# Shaping a nanobody against a bacterial DUF488 family protein

The surface this nanobody covers on its target, a bacterial DUF488 family protein, is built mostly from loops and helices. It is rich in acidic side chains, mixed with a few basic and aromatic ones and a stretch of alanines and glycines.

Target sequence: MTDIRIKRIYEDAAESDGYRALVDRLWPRGISKDRAQLDEWAKDLSPSDEMRKEFGHDEDAWPHFQKAYRQHLTAKACQERMRELLEAAGDGALTLLFAAKNEERNNAIVLKDALEDMKSP

Starting nanobody: QVQLQESGGGLVQPGGSLRLSCAASGFTFSSNNMYWVRQAPEKGLEWVSTIYKDGSTKYYKDSVKGRFTVSRDNAKNTLYLQMNSLKPEDAAQYYCATYILTDDGGSRYRGQGTQVTVSS

Predicted complex (target, then binder):
Amino acid sequence: MTDIRIKRIYEDAAESDGYRALVDRLWPRGISKDRAQLDEWAKDLSPSDEMRKEFGHDEDAWPHFQKAYRQHLTAKACQERMRELLEAAGDGALTLLFAAKNEERNNAIVLKDALEDMKSP
Amino acid sequence: QVQLQESGGGLVQPGGSLRLSCAASGFTFSSNNMYWVRQAPEKGLEWVSTIYKDGSTKYYKDSVKGRFTVSRDNAKNTLYLQMNSLKPEDAAQYYCATYILTDDGGSRYRGQGTQVTVSS
């Protein structure tokens, strides 16, 4: 069963990260593709620009952001891509990479929770 | 540009074996993880196996573990699936696939497939 983790993209890549997927819509500033060592840029699973801007300007919007982003992830196309991520990682680690400084309230946390729910049929 | 071409399918009896090949071109094969997926008639795509670019990290769907072996030859840009002890439920169109990063995202690619038929 896939071991789902989150990690800031600015931390050094490690072999223990397994399948490394960036879940931000925009490329993080200050990091090259060679340093990032991504297996996948899951741009289509990231929040919309509108959701990102609303959350990034007001942390009191966290509950609304979680609800809106979870709703977005229920679309059939998103569900198929989430399943593909889990399959790509197999029984290894899937590390969701993100740039946000707040490691407790960010898009990767929400996506991780949705992927954990998908693992538990 | 990116091309994946599967071969090696055919008709086999239950318990038989087949070896599938996937010839890759138009991208750096040795830098990309590779996948096998399959589709039976009137069913969705089903993941079968993953092999990482290192050639040694491999994962299998539970129903094929012990019977199927994925491998790759990075010098020949070729992915393989050795299928032993074939069962009627393994009959499907088999595809190789990959995800390739680009400057502004990435794309998934899949070949046209090769048919595996298992008849009793």
């Amino acid at each position: 069963m896939t071991d789902i983790r989150i990690k800031r993209i600015y931390e050094d890549a490690a072999e223990s990260d397994g399948y490394r997927a960036l879940v931000d819509r925009l490329w993080p500033r200050g990091i090259s593709k060679d340093r990032a060592q991504l297996d996948e840029w899951a741009k289509d699973l990231s929040p919309s620009d509108e959701m990102r801007k609303e959350f990034g300007h007001d942390e009191d919007a966290w509950p609304h952001f979680q609800k809106a982003y979870r709703q977005h992830l229920t679309a059939k196309a998103c569900q198929e891509r989430m399943r593909e991520l889990l399959e790509a990682a197999g029984d290894g680690a899937l590390t969701l990479l993100f740039a946000a400084k707040n490691e407790e309230r960010n898009n990767a946390i929400v996506l991780k929770d949705a992927l954990e729910d998908m693992k538990s049929p | 540009q990116v091309q994946l071409q599967e071969s090696g399918g055919g008709l086999v009896q239950p318990g038989g074996s087949l070896r599938l090949s996937c010839a890759a071109s138009g991208f750096t094969f040795s830098s990309n993880n590779m996948y096998w997926v399959r589709q039976a008639p009137e069913k969705g795509l089903e993941w079968v196996s993953t092999i990482y670019k290192d050639g040694s990290t491999k994962y299998y769907k539970d129903s094929v573990k012990g019977r199927f072996t994925v491998s790759r030859d990075n010098a020949k840009n070729t992915l393989y699936l050795q299928m032993n002890s074939l069962k009627p439920e393994d009959a499907a169109q088999y595809y190789c696939a990959t995800y390739i990063l680009t400057d502004d995202g990435g794309s998934r690619y899949r070949g046209q497939g090769t048919q595996v038929t298992v008849s009793s």

All structures and binding outcomes here come from computation, not measurement. Each step applies one or more changes to the reference, meaning the best design so far, and is compared with it.

## Thr50Leu + Asp104Leu

What happens when leucines replace the binder's Thr50 in CDR2 and Asp104 in CDR3? The variant scores far below the reference. Thr50 hydrogen-bonds to the backbone of target Glu87, and Asp104 uses its own backbone to bond with target Lys43. Leucine has no hydroxyl to keep the first bond, but the variant cannot be placed reliably, and neither change can be singled out.

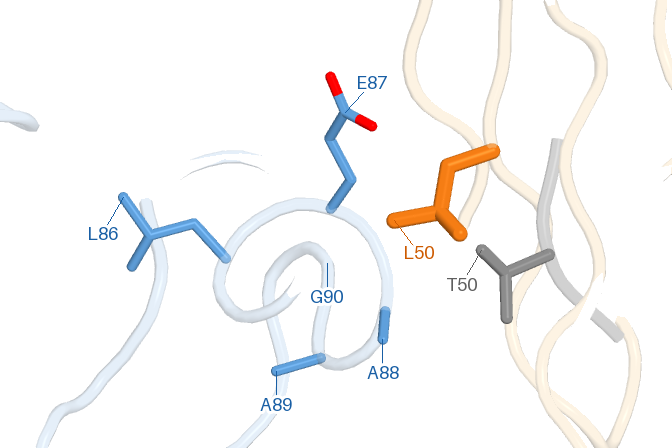
Thr50Leu beside target residues Leu86 to Gly90, with the old side chain gray, the new one orange and the target's residues blue. Each close-up shows one of several predicted models, with close polar atoms joined by dashes; the text goes by what most predictions agree on, which may be fewer bonds.

## Tyr99Val + Leu101Met + Gly105Lys

How does CDR3 fare with Tyr99Val + Leu101Met + Gly105Lys? By the model, the binder is far less likely to bind. In the reference, Tyr99 lies against target Glu40 and bonds to the backbone of Trp41, Leu101 rests on target Leu38, Glu40 and Trp41, and Gly105 grazes the surface. No dependable complex emerges, possibly because the new shapes disturb that cluster.

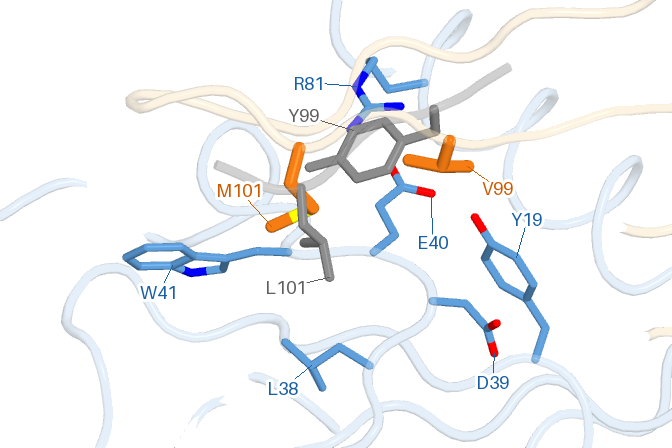
Leu101Met and Tyr99Val near target Leu38, Asp39, Glu40 and Trp41.

## Arg108Glu

What does reversing a CDR3 charge with Arg108Glu do? It is predicted to destabilize the complex severely. Arg108 forms salt bridges with target Glu40 and Glu84, although it also sits near the positive target Arg81. Glutamate would face two acids, and that repulsion may explain why no clear binding position is found.

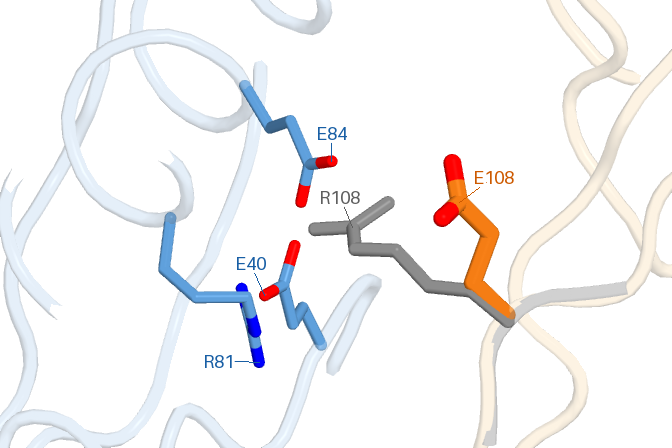
Arg108Glu, overlaid on the reference pose, with target Glu40, Arg81 and Glu84.

## Tyr52Glu

And what of an acid in CDR2, through Tyr52Glu? The design comes out far behind in the prediction. Tyr52 lightly touches target Gly18, Tyr19, Ala88 and Ala89, while the variant has no trustworthy placement. This largely nonpolar patch probably offers a carboxylate little in exchange for the water it must shed.

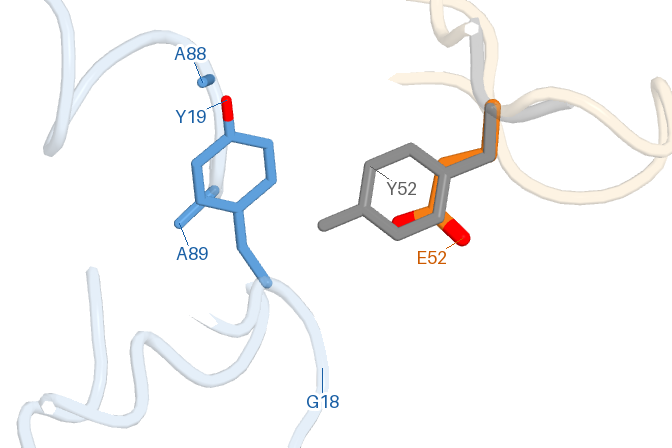
Tyr52Glu, overlaid on the reference pose, with target Gly18, Tyr19, Ala88 and Ala89.

## Thr50Val

What follows when Thr50Val swaps a hydroxyl for a methyl group? The design scores far above the reference and takes its place. The bond to the backbone of target Glu87 disappears, and Val50 only brushes target Glu87 and Ala88. However, binder Tyr52 gains a hydrogen bond to the backbone of target Ala88, so the benefit may lie in how the neighboring residues settle.

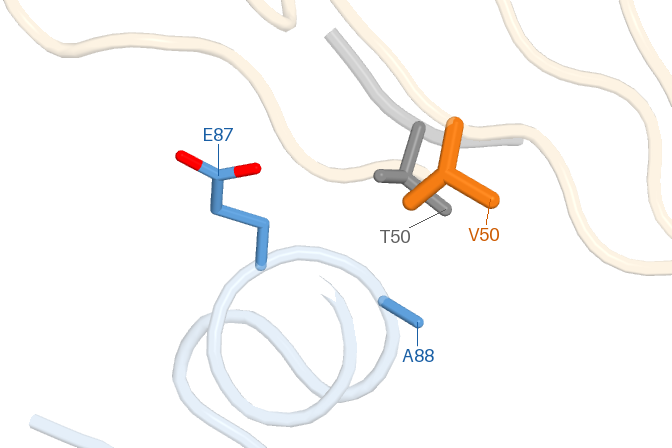
Thr50Val next to target Glu87 and Ala88.

## Asn33Ser + Tyr52Ile + Lys53Arg

With Val50 carried forward, what does Asn33Ser + Tyr52Ile + Lys53Arg bring? Predicted binding becomes much less likely. In the reference, CDR1's Asn33 bonds to target Asp39, Tyr52 engages target Tyr19 and Ala88, and CDR2's Lys53 has no lasting partner. Serine has a shorter reach and isoleucine lacks a hydroxyl, but without a credible structure the cause stays open.

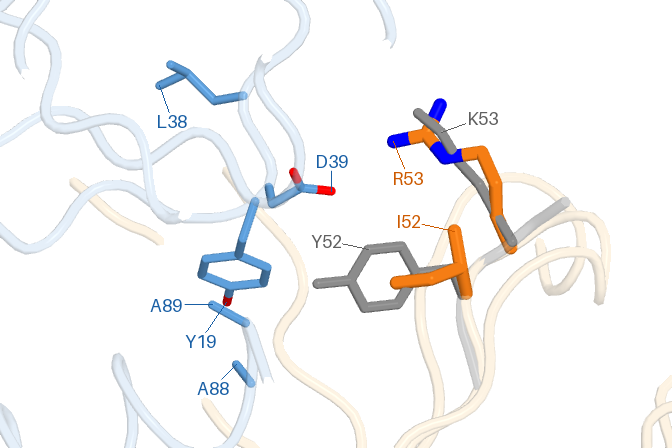
Tyr52Ile and Lys53Arg, overlaid on the reference pose, with target Tyr19, Asp39 and Ala88.

## Asn33Ser + Val50Thr + Thr57Ile

Where does Asn33Ser + Val50Thr + Thr57Ile land? It falls far behind in the prediction. Ser33 only skims target Asp39, Thr50 recovers its bond to the backbone of target Glu87, and CDR2 position 57 makes no persistent contact either way. Binder Trp47 gains contacts, while Tyr52 loses its bond to target Ala88. These mixed shifts do not explain so large a drop.

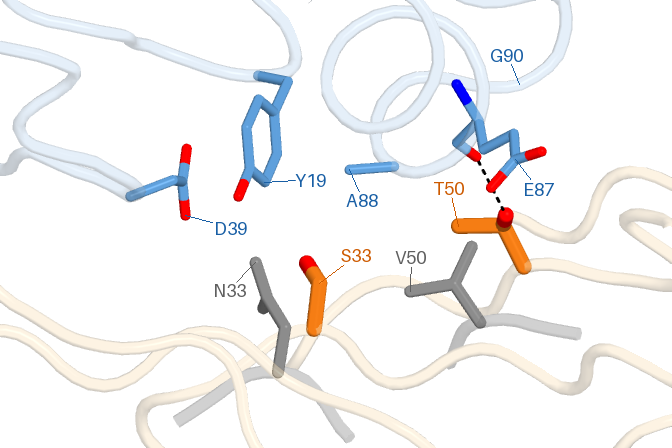
Val50Thr and Asn33Ser with target Tyr19, Asp39, Glu87 and Ala88.

## Asn33Ser + Arg108Val

What if Asn33Ser is paired with Arg108Val? The pair is predicted to stabilize the complex, and both changes join Val50 in the reference. Position 33 loses its bond to target Asp39. Val108 gives up the salt bridges but rests against target Glu84 and no longer puts a positive charge beside target Arg81.

Elsewhere, binder Tyr35 and Trp47 gain contacts with target Glu87. A neutral residue at 108 plausibly suits its mixed-charge surroundings, though this step does not separate the two changes.

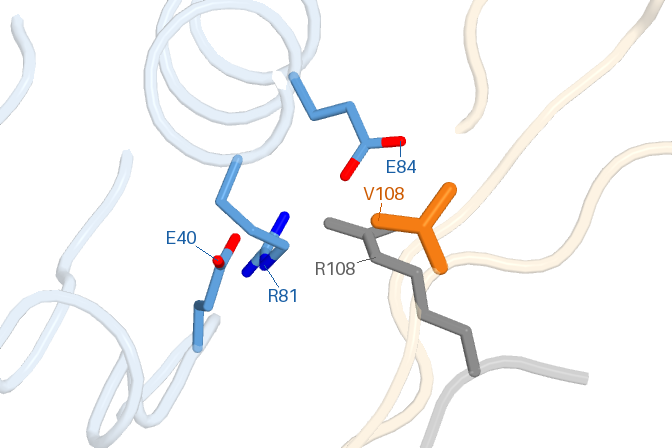
Arg108Val among target Glu40, Arg81 and Glu84.

## Lys53Arg

Does it matter if Lys53Arg trades one positive side chain for another? The variant scores far below the reference. Lys53 now forms a salt bridge with target Asp39, and with arginine no convincing complex appears. Since the charge is unchanged, the bulkier head group may fit poorly in this version of CDR2.

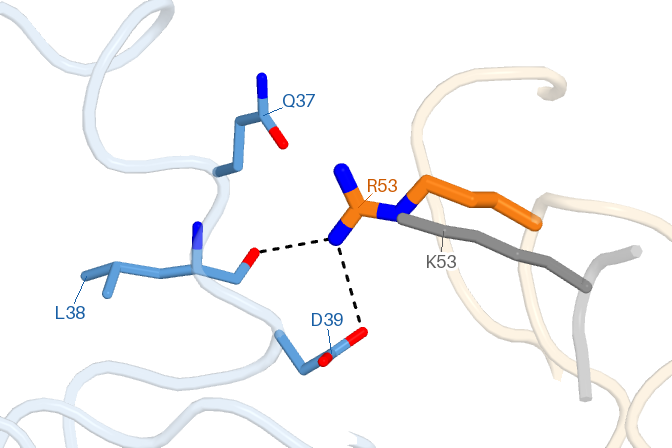
Lys53Arg beside target Gln37, Leu38 and Asp39.

## Gly105Ala

What does the extra methyl group of Gly105Ala do in CDR3? It makes the design far less likely to bind, by the model. Gly105 has only glancing contact with target Trp41 and Lys43, and the variant's position is uncertain. The contacts explain little, but the loop may need a backbone shape that glycine adopts most easily.

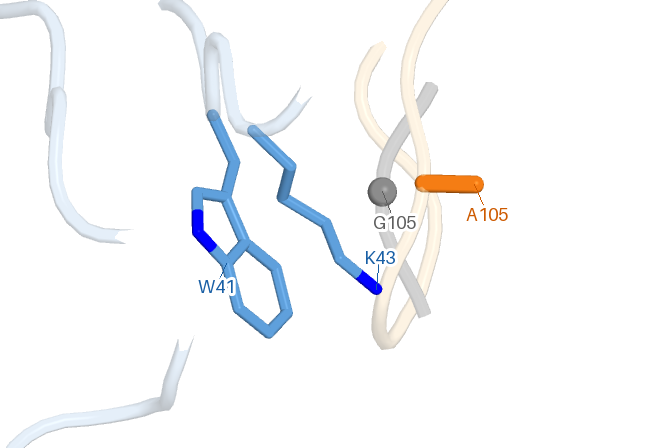
Gly105Ala, overlaid on the reference pose, with target Trp41 and Lys43.

## Tyr52Leu + Lys53Arg + Asp104Glu

How does Tyr52Leu + Lys53Arg + Asp104Glu compare? It comes out far behind in the prediction. Leu52 keeps contact with target Gly18 but loses tyrosine's bond to the backbone of target Ala89. Arg53 keeps the bridge to target Asp39 and reaches the backbone of Gln37, yet approaches the positive target Arg20. Glu104 loses both the salt bridge and the hydrogen bond to target Lys43. Any of these costs could contribute.

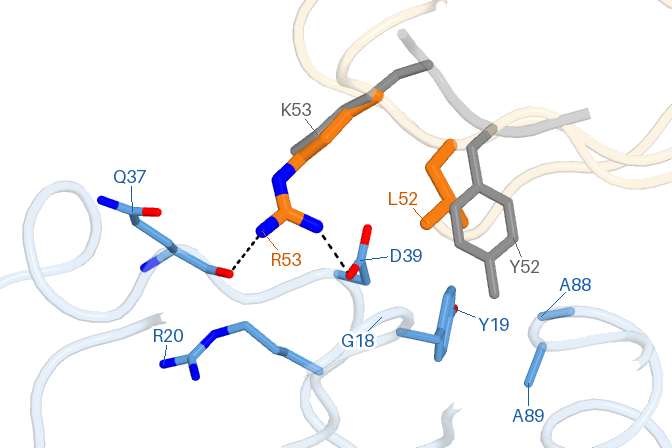
Tyr52Leu and Lys53Arg with target Gly18, Arg20, Gln37, Asp39 and Ala89.

## Tyr52Ile

What does Tyr52Ile do by itself? It is predicted to destabilize the complex greatly. Tyr52 lies against target Gly18 and Ala89 and bonds to the latter's backbone, whereas the variant finds no settled position. With these CDR2 neighbors, the shorter, branched side chain apparently cannot make up for tyrosine's contacts.

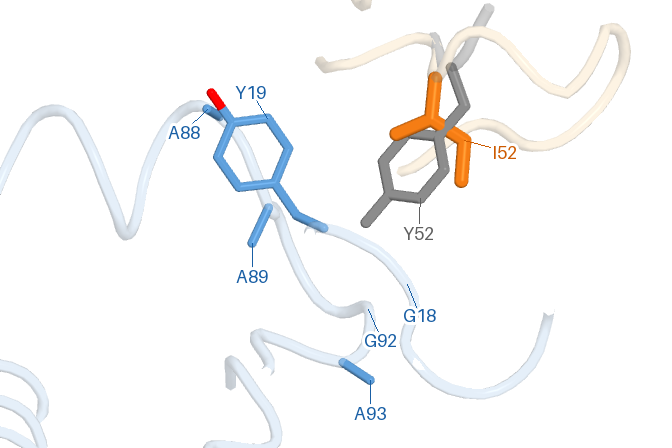
Tyr52Ile, overlaid on the reference pose, with target Gly18, Tyr19, Ala88 and Ala89.

## Val50Thr + Lys53Arg

What happens when Val50Thr accompanies Lys53Arg? The design scores about level with the reference, which stays in place. Thr50 bonds to the backbone of target Glu87, which valine only brushes, and Arg53 maintains the salt bridge with target Asp39. Because Lys53Arg alone scores far lower, threonine appears to make arginine tolerable, perhaps by anchoring CDR2.

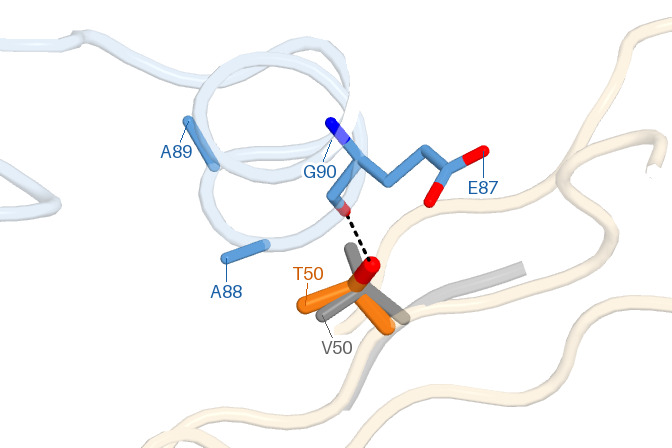
Val50Thr beside target Glu87, Ala88, Ala89 and Gly90.

## Val50Gln

How does a longer polar side chain do at this position, with Val50Gln? By the model, the design is much less likely to bind. Val50 grazes the target from Glu87 to Gly90, while the glutamine variant yields no reliable complex. Space is probably tight here, suiting the compact, branched shape that valine and threonine share.

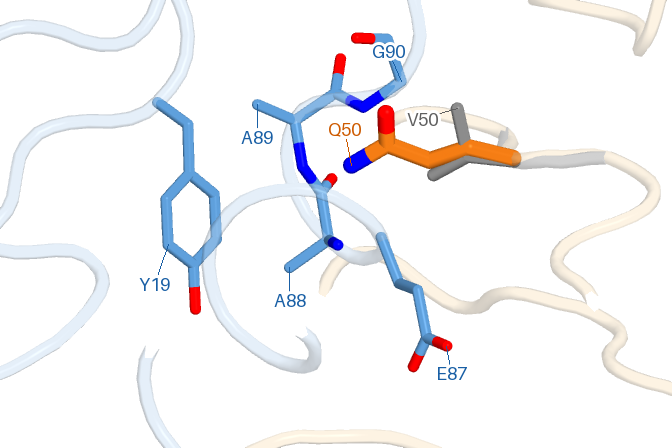
Val50Gln, overlaid on the reference pose, with target Tyr19 and Glu87 to Gly90.

## Val50Thr + Tyr52Ile + Lys53Arg

Where does Val50Thr + Tyr52Ile + Lys53Arg land? The design comes out ahead in the prediction and becomes the reference. Thr50 now bonds to the backbone of target Ala88. Ile52 gives up target Ala89 and sits against Gly18 and Tyr19. Arg53 exchanges the salt bridge for bonds to the backbone of target Gln37 and Leu38, while binder Ser33 picks up target Tyr19 and Asp39.

Only Tyr52Ile distinguishes this variant from Val50Thr + Lys53Arg, so a change that is costly alone helps here. The three positions seem to work as a unit.

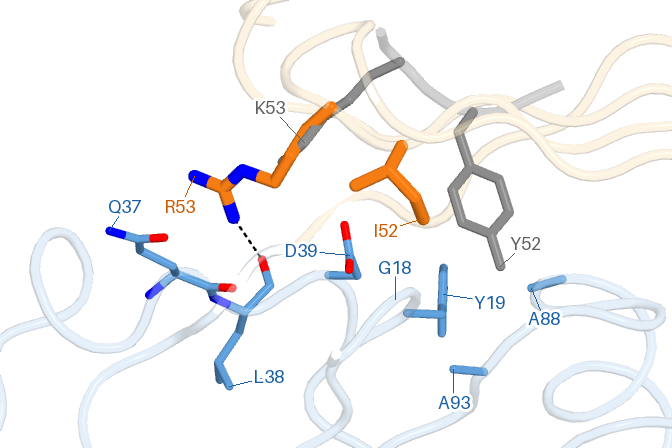
Tyr52Ile and Lys53Arg with target Gly18, Tyr19, Gln37, Leu38 and Asp39.

## Tyr35Val + Ile52Asp + Gly106Met

What comes of altering all three CDRs with Tyr35Val + Ile52Asp + Gly106Met? The variant scores far below the reference. Beforehand, Tyr35 rests on target Glu87 and Ala88, Ile52 covers target Gly18 and Tyr19, and Gly106 skims target Trp41. Afterward, the binder has no clear placement. The lost ring, the new charge or the stiffer loop could each be responsible.

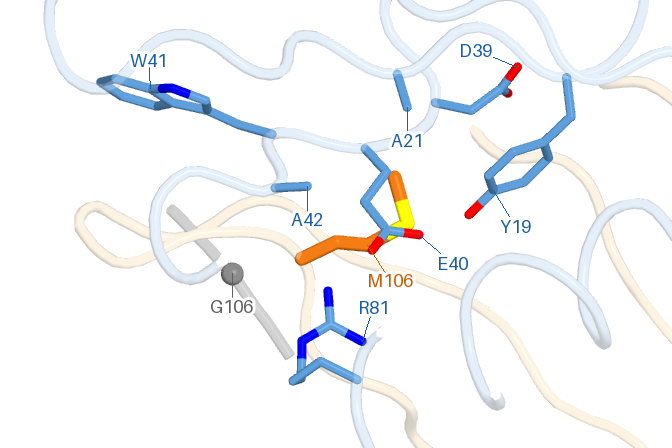
Gly106Met, overlaid on the reference pose, with target Asp39, Glu40, Trp41 and Arg81.

## Tyr99Phe + Gly106Gln

How does CDR3 respond to Tyr99Phe + Gly106Gln? The pair is predicted to destabilize the complex sharply. Phenylalanine keeps the ring that lies against target Glu40 but lacks a hydroxyl to bond with the backbone of target Trp41. Glutamine adds bulk where glycine just reaches that same tryptophan. Either could matter, and the structure is too uncertain to tell.

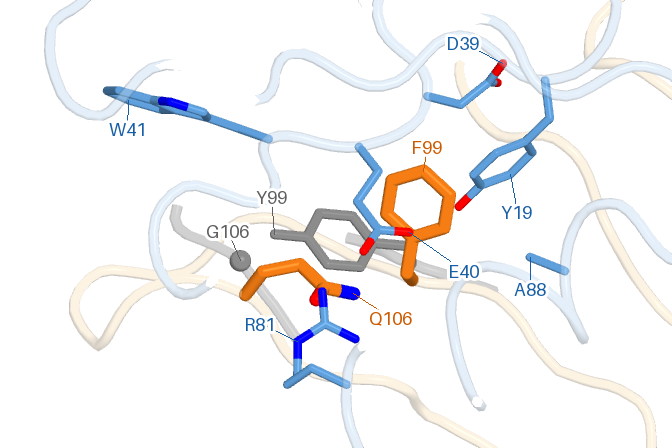
Tyr99Phe and Gly106Gln, overlaid on the reference pose, with target Asp39, Glu40 and Trp41.

## Tyr35Val

What does Tyr35Val do alone in CDR1? It leaves the design far behind in the prediction. Tyr35 leans on target Glu87 and Ala88, and with valine no dependable complex emerges. The smaller side chain probably cannot fill the ring's space.

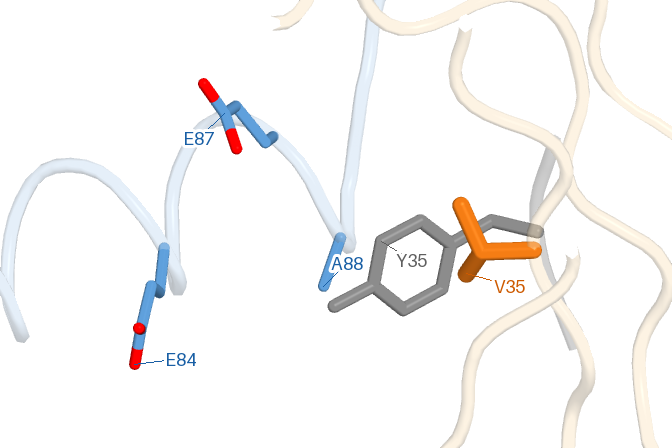
Tyr35Val near target Glu84, Glu87 and Ala88.

## The final design and what this target wants

The best design overall comes from the Val50Thr + Tyr52Ile + Lys53Arg step. With position 50 back to threonine, it differs from the start by Asn33Ser + Tyr52Ile + Lys53Arg + Arg108Val. It scores far above the starting nanobody, and its interface is predicted with confidence.

Final nanobody: QVQLQESGGGLVQPGGSLRLSCAASGFTFSSNSMYWVRQAPEKGLEWVSTIIRDGSTKYYKDSVKGRFTVSRDNAKNTLYLQMNSLKPEDAAQYYCATYILTDDGGSVYRGQGTQVTVSS

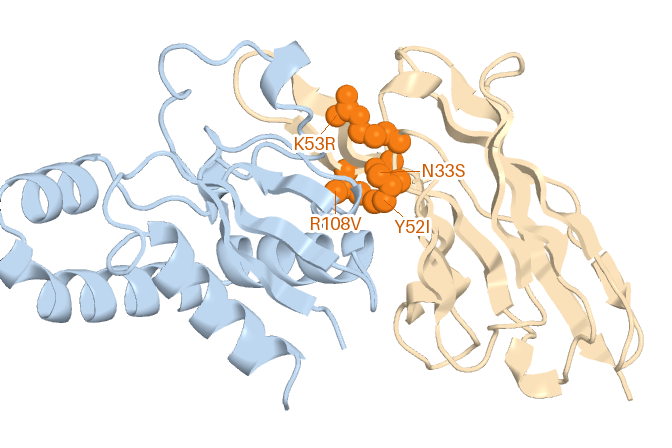
The final complex, with the target pale blue, the binder pale orange and the side chains that differ from the start shown as orange spheres.

The predictions favor binder aromatics along the target stretch from Glu87 to Gly92, supplied by Tyr35, Trp47 and Tyr59. In CDR3 they favor Tyr99 and Leu101 against target Glu40 and Trp41, with Asp103 and Asp104 pairing with target Lys33 and Lys43. Neutral Val108 does well beside target Glu84, at least together with a small, polar Ser33.

In CDR2 they favor matched sets around a compact residue at position 50. Val50 goes with Tyr52 and Lys53, while the better-scoring Thr50, Ile52 and Arg53 combine hydrogen bonds to the target's backbone with nonpolar contact on target Tyr19.

They disfavor acids at binder positions 52 and 108, a longer side chain at 50, loss of the ring at 35, and even an added methyl group at Gly105. Changes at Tyr99, Leu101, Asp104 and Gly106 also score poorly, though these are tested only in combinations.